Student: The binder covers a patch of strands and neighbouring loops on a flavin reductase family protein from Emcibacteraceae. The target sequence is: MMEKALAGAMRRYASSVSVVSCRDRDGNCYAVTATAVSSVSFDPPSMLVCLNRKTALADVLVKVEEFAINFLNSNQVAVSNDCAGGRKAGERVEAENWNMEGDGTPTLKGAQAVILCRRTENHTYGSHEIFIGDVVDVEIEEKVDPLIYLNGQYGTFSPFPAAE

The binder is a nanobody, and it starts as: QVKLEESGGGLVQAGGSLRLSCAASERSLRFYSMAWFRQAPGAEREFVAVIKEVAGKTYYADSVKGRFTISRDNAKVTVYLQMNNLKREDTAVYFCAVLKPGYIEFGPEDFQYWGQGTQVTVSS

How do the two meet?

Tutor: The patch mixes acidic and nonpolar side chains. From the binder's CDR1, F31 rests on target V136 and S33 hydrogen-bonds to D137. CDR2 gathers around target D137 and E139, while I104 of CDR3 lies against target V138 and I140. Numbering is sequential along each chain and follows no antibody scheme. Every structure and binding effect here is computed rather than measured.

Student: What happens when the binder takes Y32R, V54L and G102P together?

Tutor: That mutant is predicted to be very harmful. Originally, V54 nestles against target T107, V114, D137 and E139, with a backbone hydrogen bond to D137. Y32 only grazes target R118, and G102 skims the strand from V135 to V138. The mutant cannot be placed reliably, so its contacts offer no explanation, and no single replacement takes the blame.

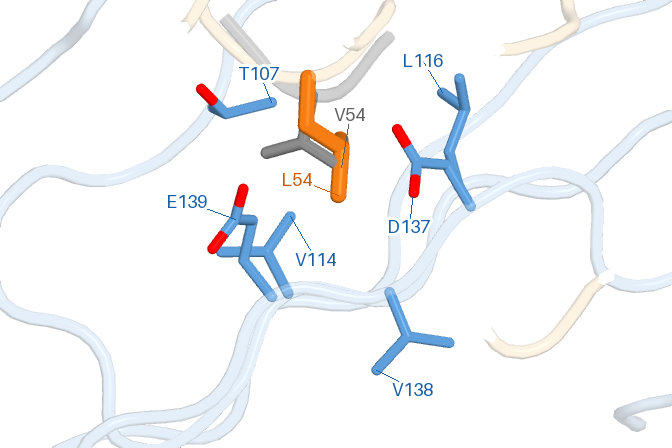
V54L is shown with the old side chain in gray, the new one in orange and target residues, including T107, V114 and D137, in blue. The close-ups each come from a single predicted structure, whose polar contacts are dashed; the text goes by what most predictions agree on, which may be fewer bonds.

Student: How about V54H with P101W?

Tutor: This pair is predicted to be very harmful too, so the start remains the working design. P101 lightly brushes target P45, V135 and V136. Tryptophan may be too bulky there, or the polar histidine ring may fit poorly in valine's place, but the mutant has no dependable bound model to settle it.

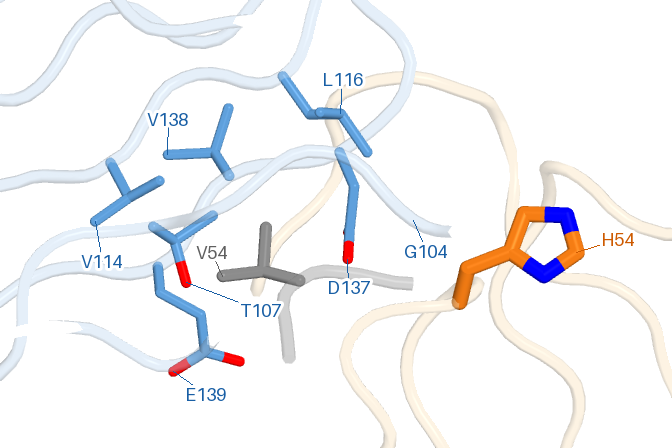
V54H is laid onto the earlier design's pose, near target T107, V114, L116 and D137.

Student: And F31W with V54I?

Tutor: Together they are predicted to be helpful, and this becomes the working design. Where F31 lies on target V136, the larger W31 lies against E65, E66 and R118. I54 keeps valine's contacts and also reaches target L116 and V138. Isoleucine branches next to the backbone as valine does, so its extra carbon plausibly fills spare room. Either replacement, or both, could supply the gain.

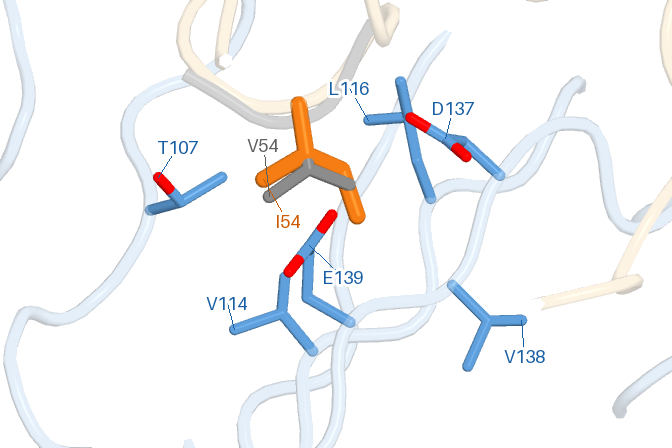
V54I is shown among target T107, V114, L116, D137, V138 and E139.

Student: What does G102A do on that background?

Tutor: It is predicted to be harmful, and the working design keeps glycine. G102 only skims target V135, V136 and V138, whereas alanine's methyl group meets P45. That added contact does not explain the setback, though CDR3 may miss glycine's flexibility.

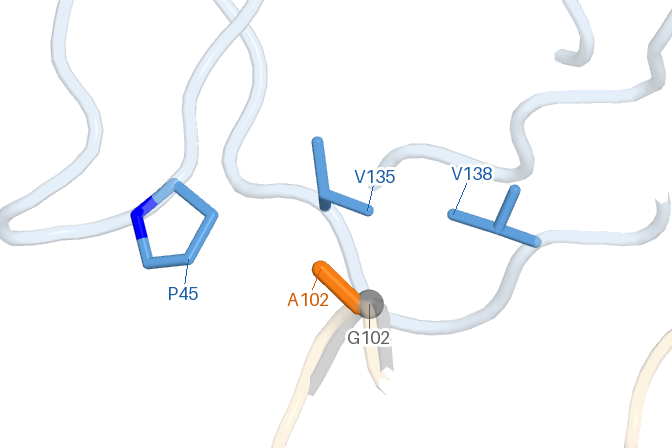
G102A is shown beside target P45, V135 and V138.

Student: What about asparagine at two positions, E53N and Y59N?

Tutor: The combination is predicted to be very harmful and is dropped. E53 leans on target D137 and hydrogen-bonds to it through the backbone, while Y59 lies against E139 and hydrogen-bonds to it. No trustworthy arrangement emerges for the mutant. Asparagine may be too short to stand in for tyrosine, but the two effects cannot be separated.

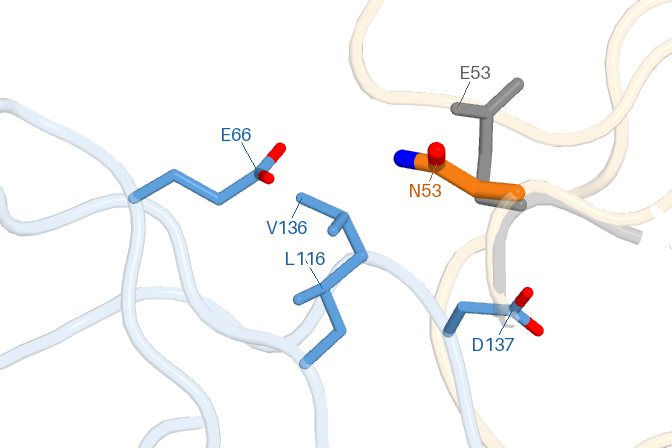
E53N is shown with target E66, L116, V136 and D137.

Student: Suppose the binder gains positive charge through I54K and Y59R?

Tutor: That is predicted to be very harmful as well, leaving the working design unchanged. It gives up the isoleucine fitted against target V114 and L116 and the tyrosine bonded to E139, and where the mutant sits is uncertain. Complementary charge seemingly cannot make up for local fit, perhaps because lysine is costly to bury among nonpolar groups.

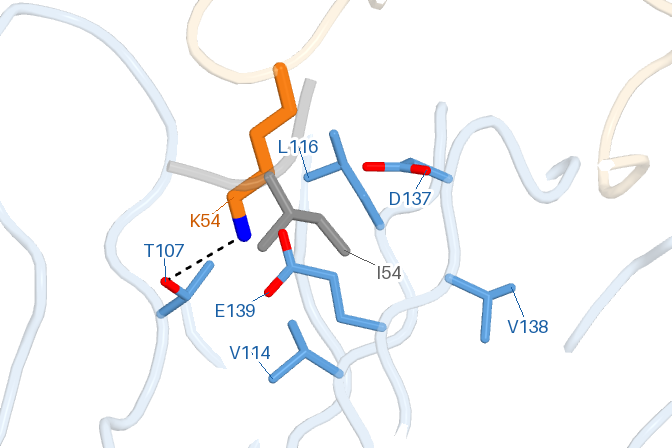
I54K is shown amid target T107, V114, L116, D137 and E139.

Student: How do W31Q, E53R and G102A fare together?

Tutor: They are predicted to be helpful, and all three enter the working design. Q31 trades tryptophan's broad contact for a hydrogen bond to target R118, and A102 again meets P45. R53 retains the contacts with target D137, adds one with L116 and forms a salt bridge with E66. Exchanging an acid for a long, basic side chain suits these acidic neighbours, although this mutant alone cannot assign the credit.

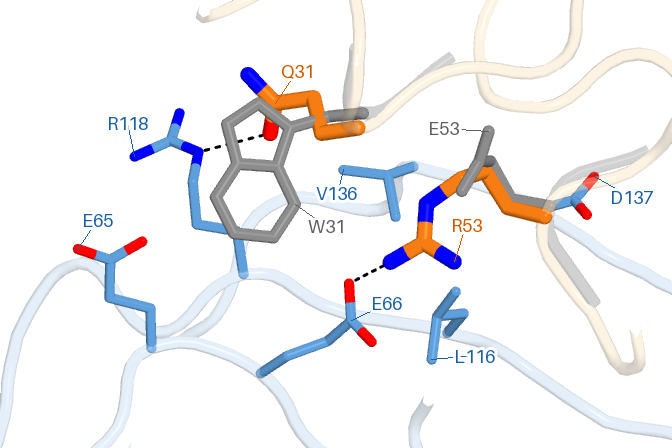
E53R and W31Q are shown with target E65, E66, L116, R118 and D137.

Student: What if Q31W then puts tryptophan back?

Tutor: The reversal is predicted to be helpful and is carried forward. Glutamine's hydrogen bond to target R118 goes, but the ring spreads across E65, E66, R118 and V136, and binder R30 gains a salt bridge with target E65. Broad coverage appears to be worth more than that hydrogen bond.

This working design also differs from the earlier, unfavorable G102A mutant only by E53R, so arginine is predicted to help in this setting. Whether A102 now contributes is unresolved.

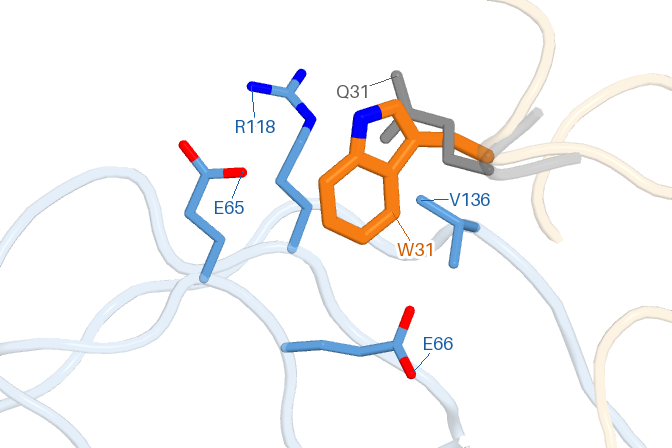
Q31W is shown against target E65, E66, R118 and V136.

Student: What comes of Y32F, next door?

Tutor: It is predicted to be harmless, with no clear gain, so Y32 stays. Either ring rests on target V136, suggesting that the hydroxyl matters little. Elsewhere, binder K57 gains contact with target E139, while binder A102 loses touch with V135.

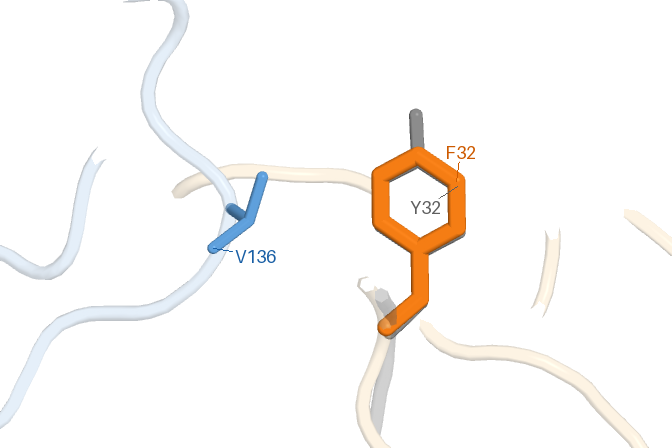
Y32F is shown next to target V136.

Student: And I54Y?

Tutor: This replacement is predicted to be very harmful, and isoleucine stays. Tyrosine still touches target T107, V114 and E139 and keeps the backbone hydrogen bond to D137, but loses the close fit against L116, D137 and V138. The site probably prefers a compact side chain branched next to the backbone. That would also fit the leucine, histidine and lysine mutants, although each carries other replacements.

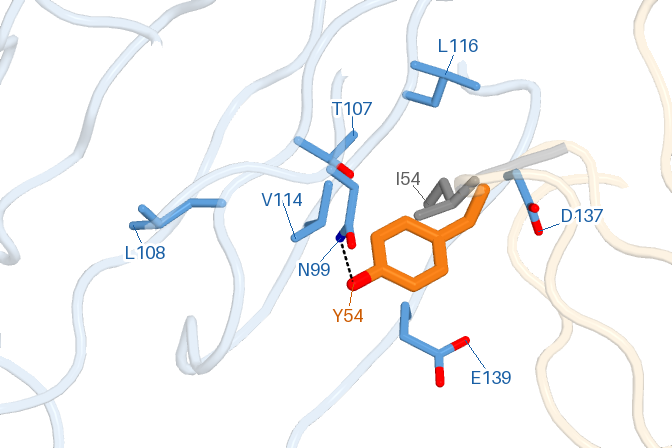
I54Y is shown with target residues including T107, V114, L116, D137 and E139.

Student: What about Y32F combined with P108E and Q112E?

Tutor: The trio is predicted to be harmless, faring about as well as the working design, and is not adopted. F32 preserves the contact with target V136. Binder positions 108 and 112, in CDR3, make no lasting contact with the target before or after.

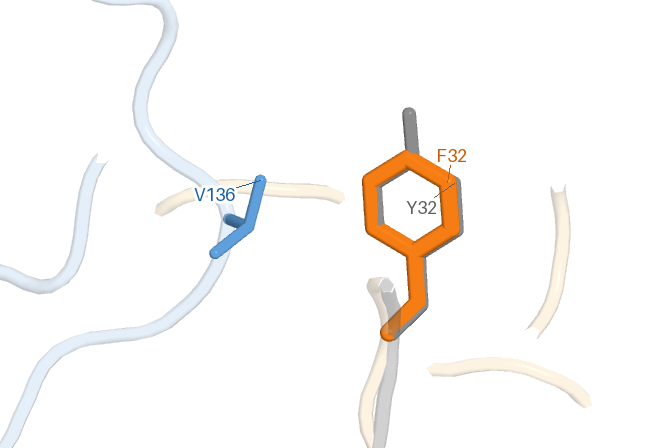
Y32F is shown alongside target V136.

Student: And Q112E alone?

Tutor: Again the replacement is predicted to be harmless, but it brings no advantage and is left out. Neither glutamine nor glutamate engages the target steadily, so the new charge is presumably too distant to matter.

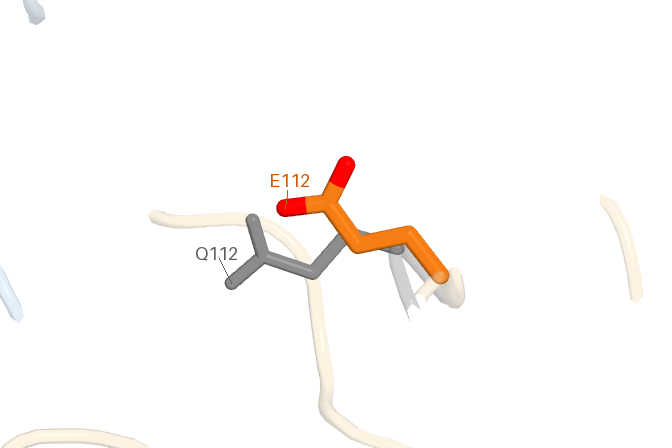
Q112E is shown with no target residue near enough to draw.

Student: How does glutamate do at another position, as Y59E?

Tutor: There it is predicted to be very harmful, so tyrosine remains. The hydrogen bond to target E139 gives way to a carboxylate close to that same acid, and the two probably repel. Although binder K52 gains contact with E139, CDR3 loosens: A102 loses target P45 and V135, and I104 loses V138.

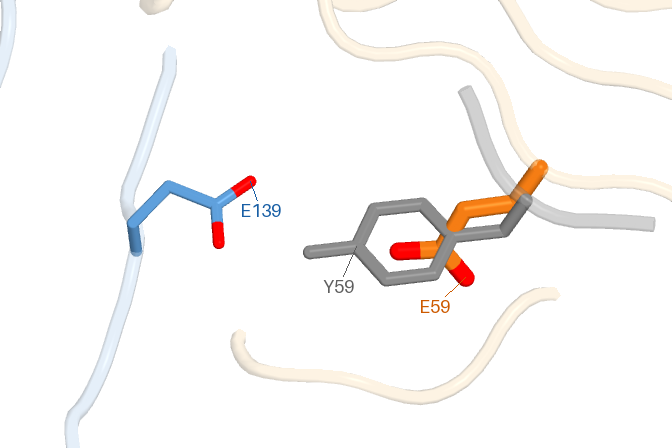
Y59E is shown beside target E139.

Student: What does G56N do?

Tutor: It is predicted to be harmless, changing little, and is not kept. Although this position is in CDR2, neither glycine nor asparagine makes sustained contact with the target.

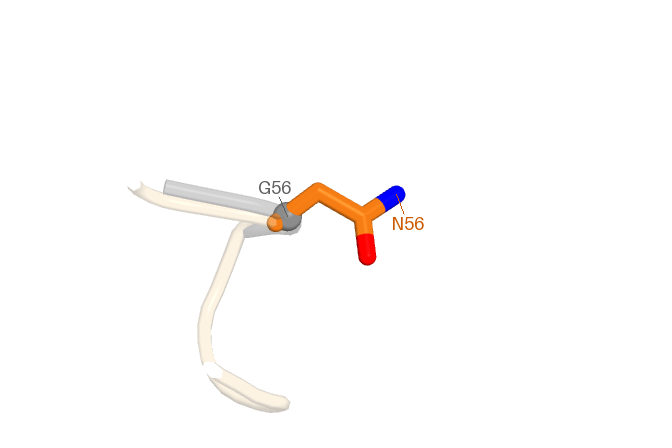
G56N is shown without target residues, none being close enough to draw.

Student: And K52F?

Tutor: Phenylalanine there is predicted to be very harmful. K52 forms salt bridges with target D137 and E139 and hydrogen-bonds to the backbone of V138. An uncharged ring can supply none of these, which likely explains why the mutant finds no convincing position on the target.

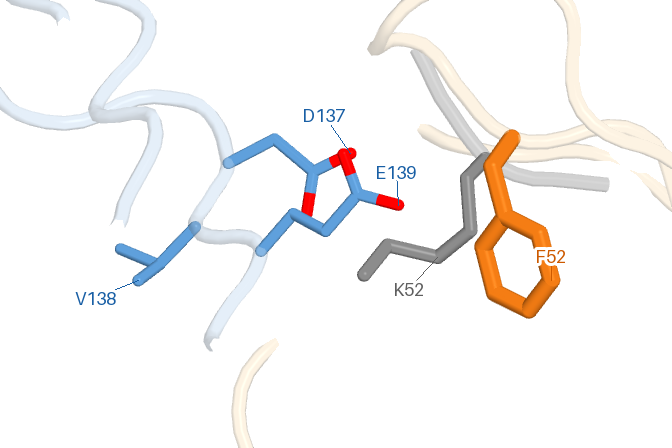
K52F is shown with target D137, V138 and E139.

Student: Which design comes out best overall?

Tutor: The one carrying F31W, E53R, V54I and G102A relative to the start. It is predicted to be far better than the starting nanobody, and its interface is modelled with confidence. Its sequence is: QVKLEESGGGLVQAGGSLRLSCAASERSLRWYSMAWFRQAPGAEREFVAVIKRIAGKTYYADSVKGRFTISRDNAKVTVYLQMNNLKREDTAVYFCAVLKPAYIEFGPEDFQYWGQGTQVTVSS

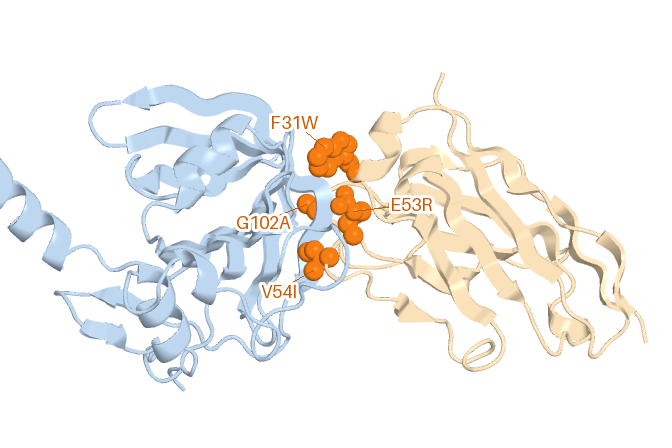
The whole final complex is shown with the target pale blue, the binder pale orange and the side chains that differ from the start as orange spheres.

Student: So what does this target want from a binder?

Tutor: The predictions favor a CDR2 that matches both its charge and its shape. That means lysine at 52 for target D137 and E139, arginine at 53 reaching E66, a compact branched residue such as isoleucine at 54 against V114 and L116, and tyrosine at 59 hydrogen-bonding to E139.

In CDR1, they favor a broad tryptophan at 31 over target E65, E66 and R118, and accept tyrosine or phenylalanine at 32. Binder R30, S33, A55 and I104 also make modelled contacts, but no replacement tests them.

They argue against removing the lysine at 52, putting a bulky ring at 54 or placing an acid at 59. Alanine at 102 has no demonstrated benefit of its own, and the replacements at 56, 108 and 112, which lack steady target contact, leave predicted binding about the same.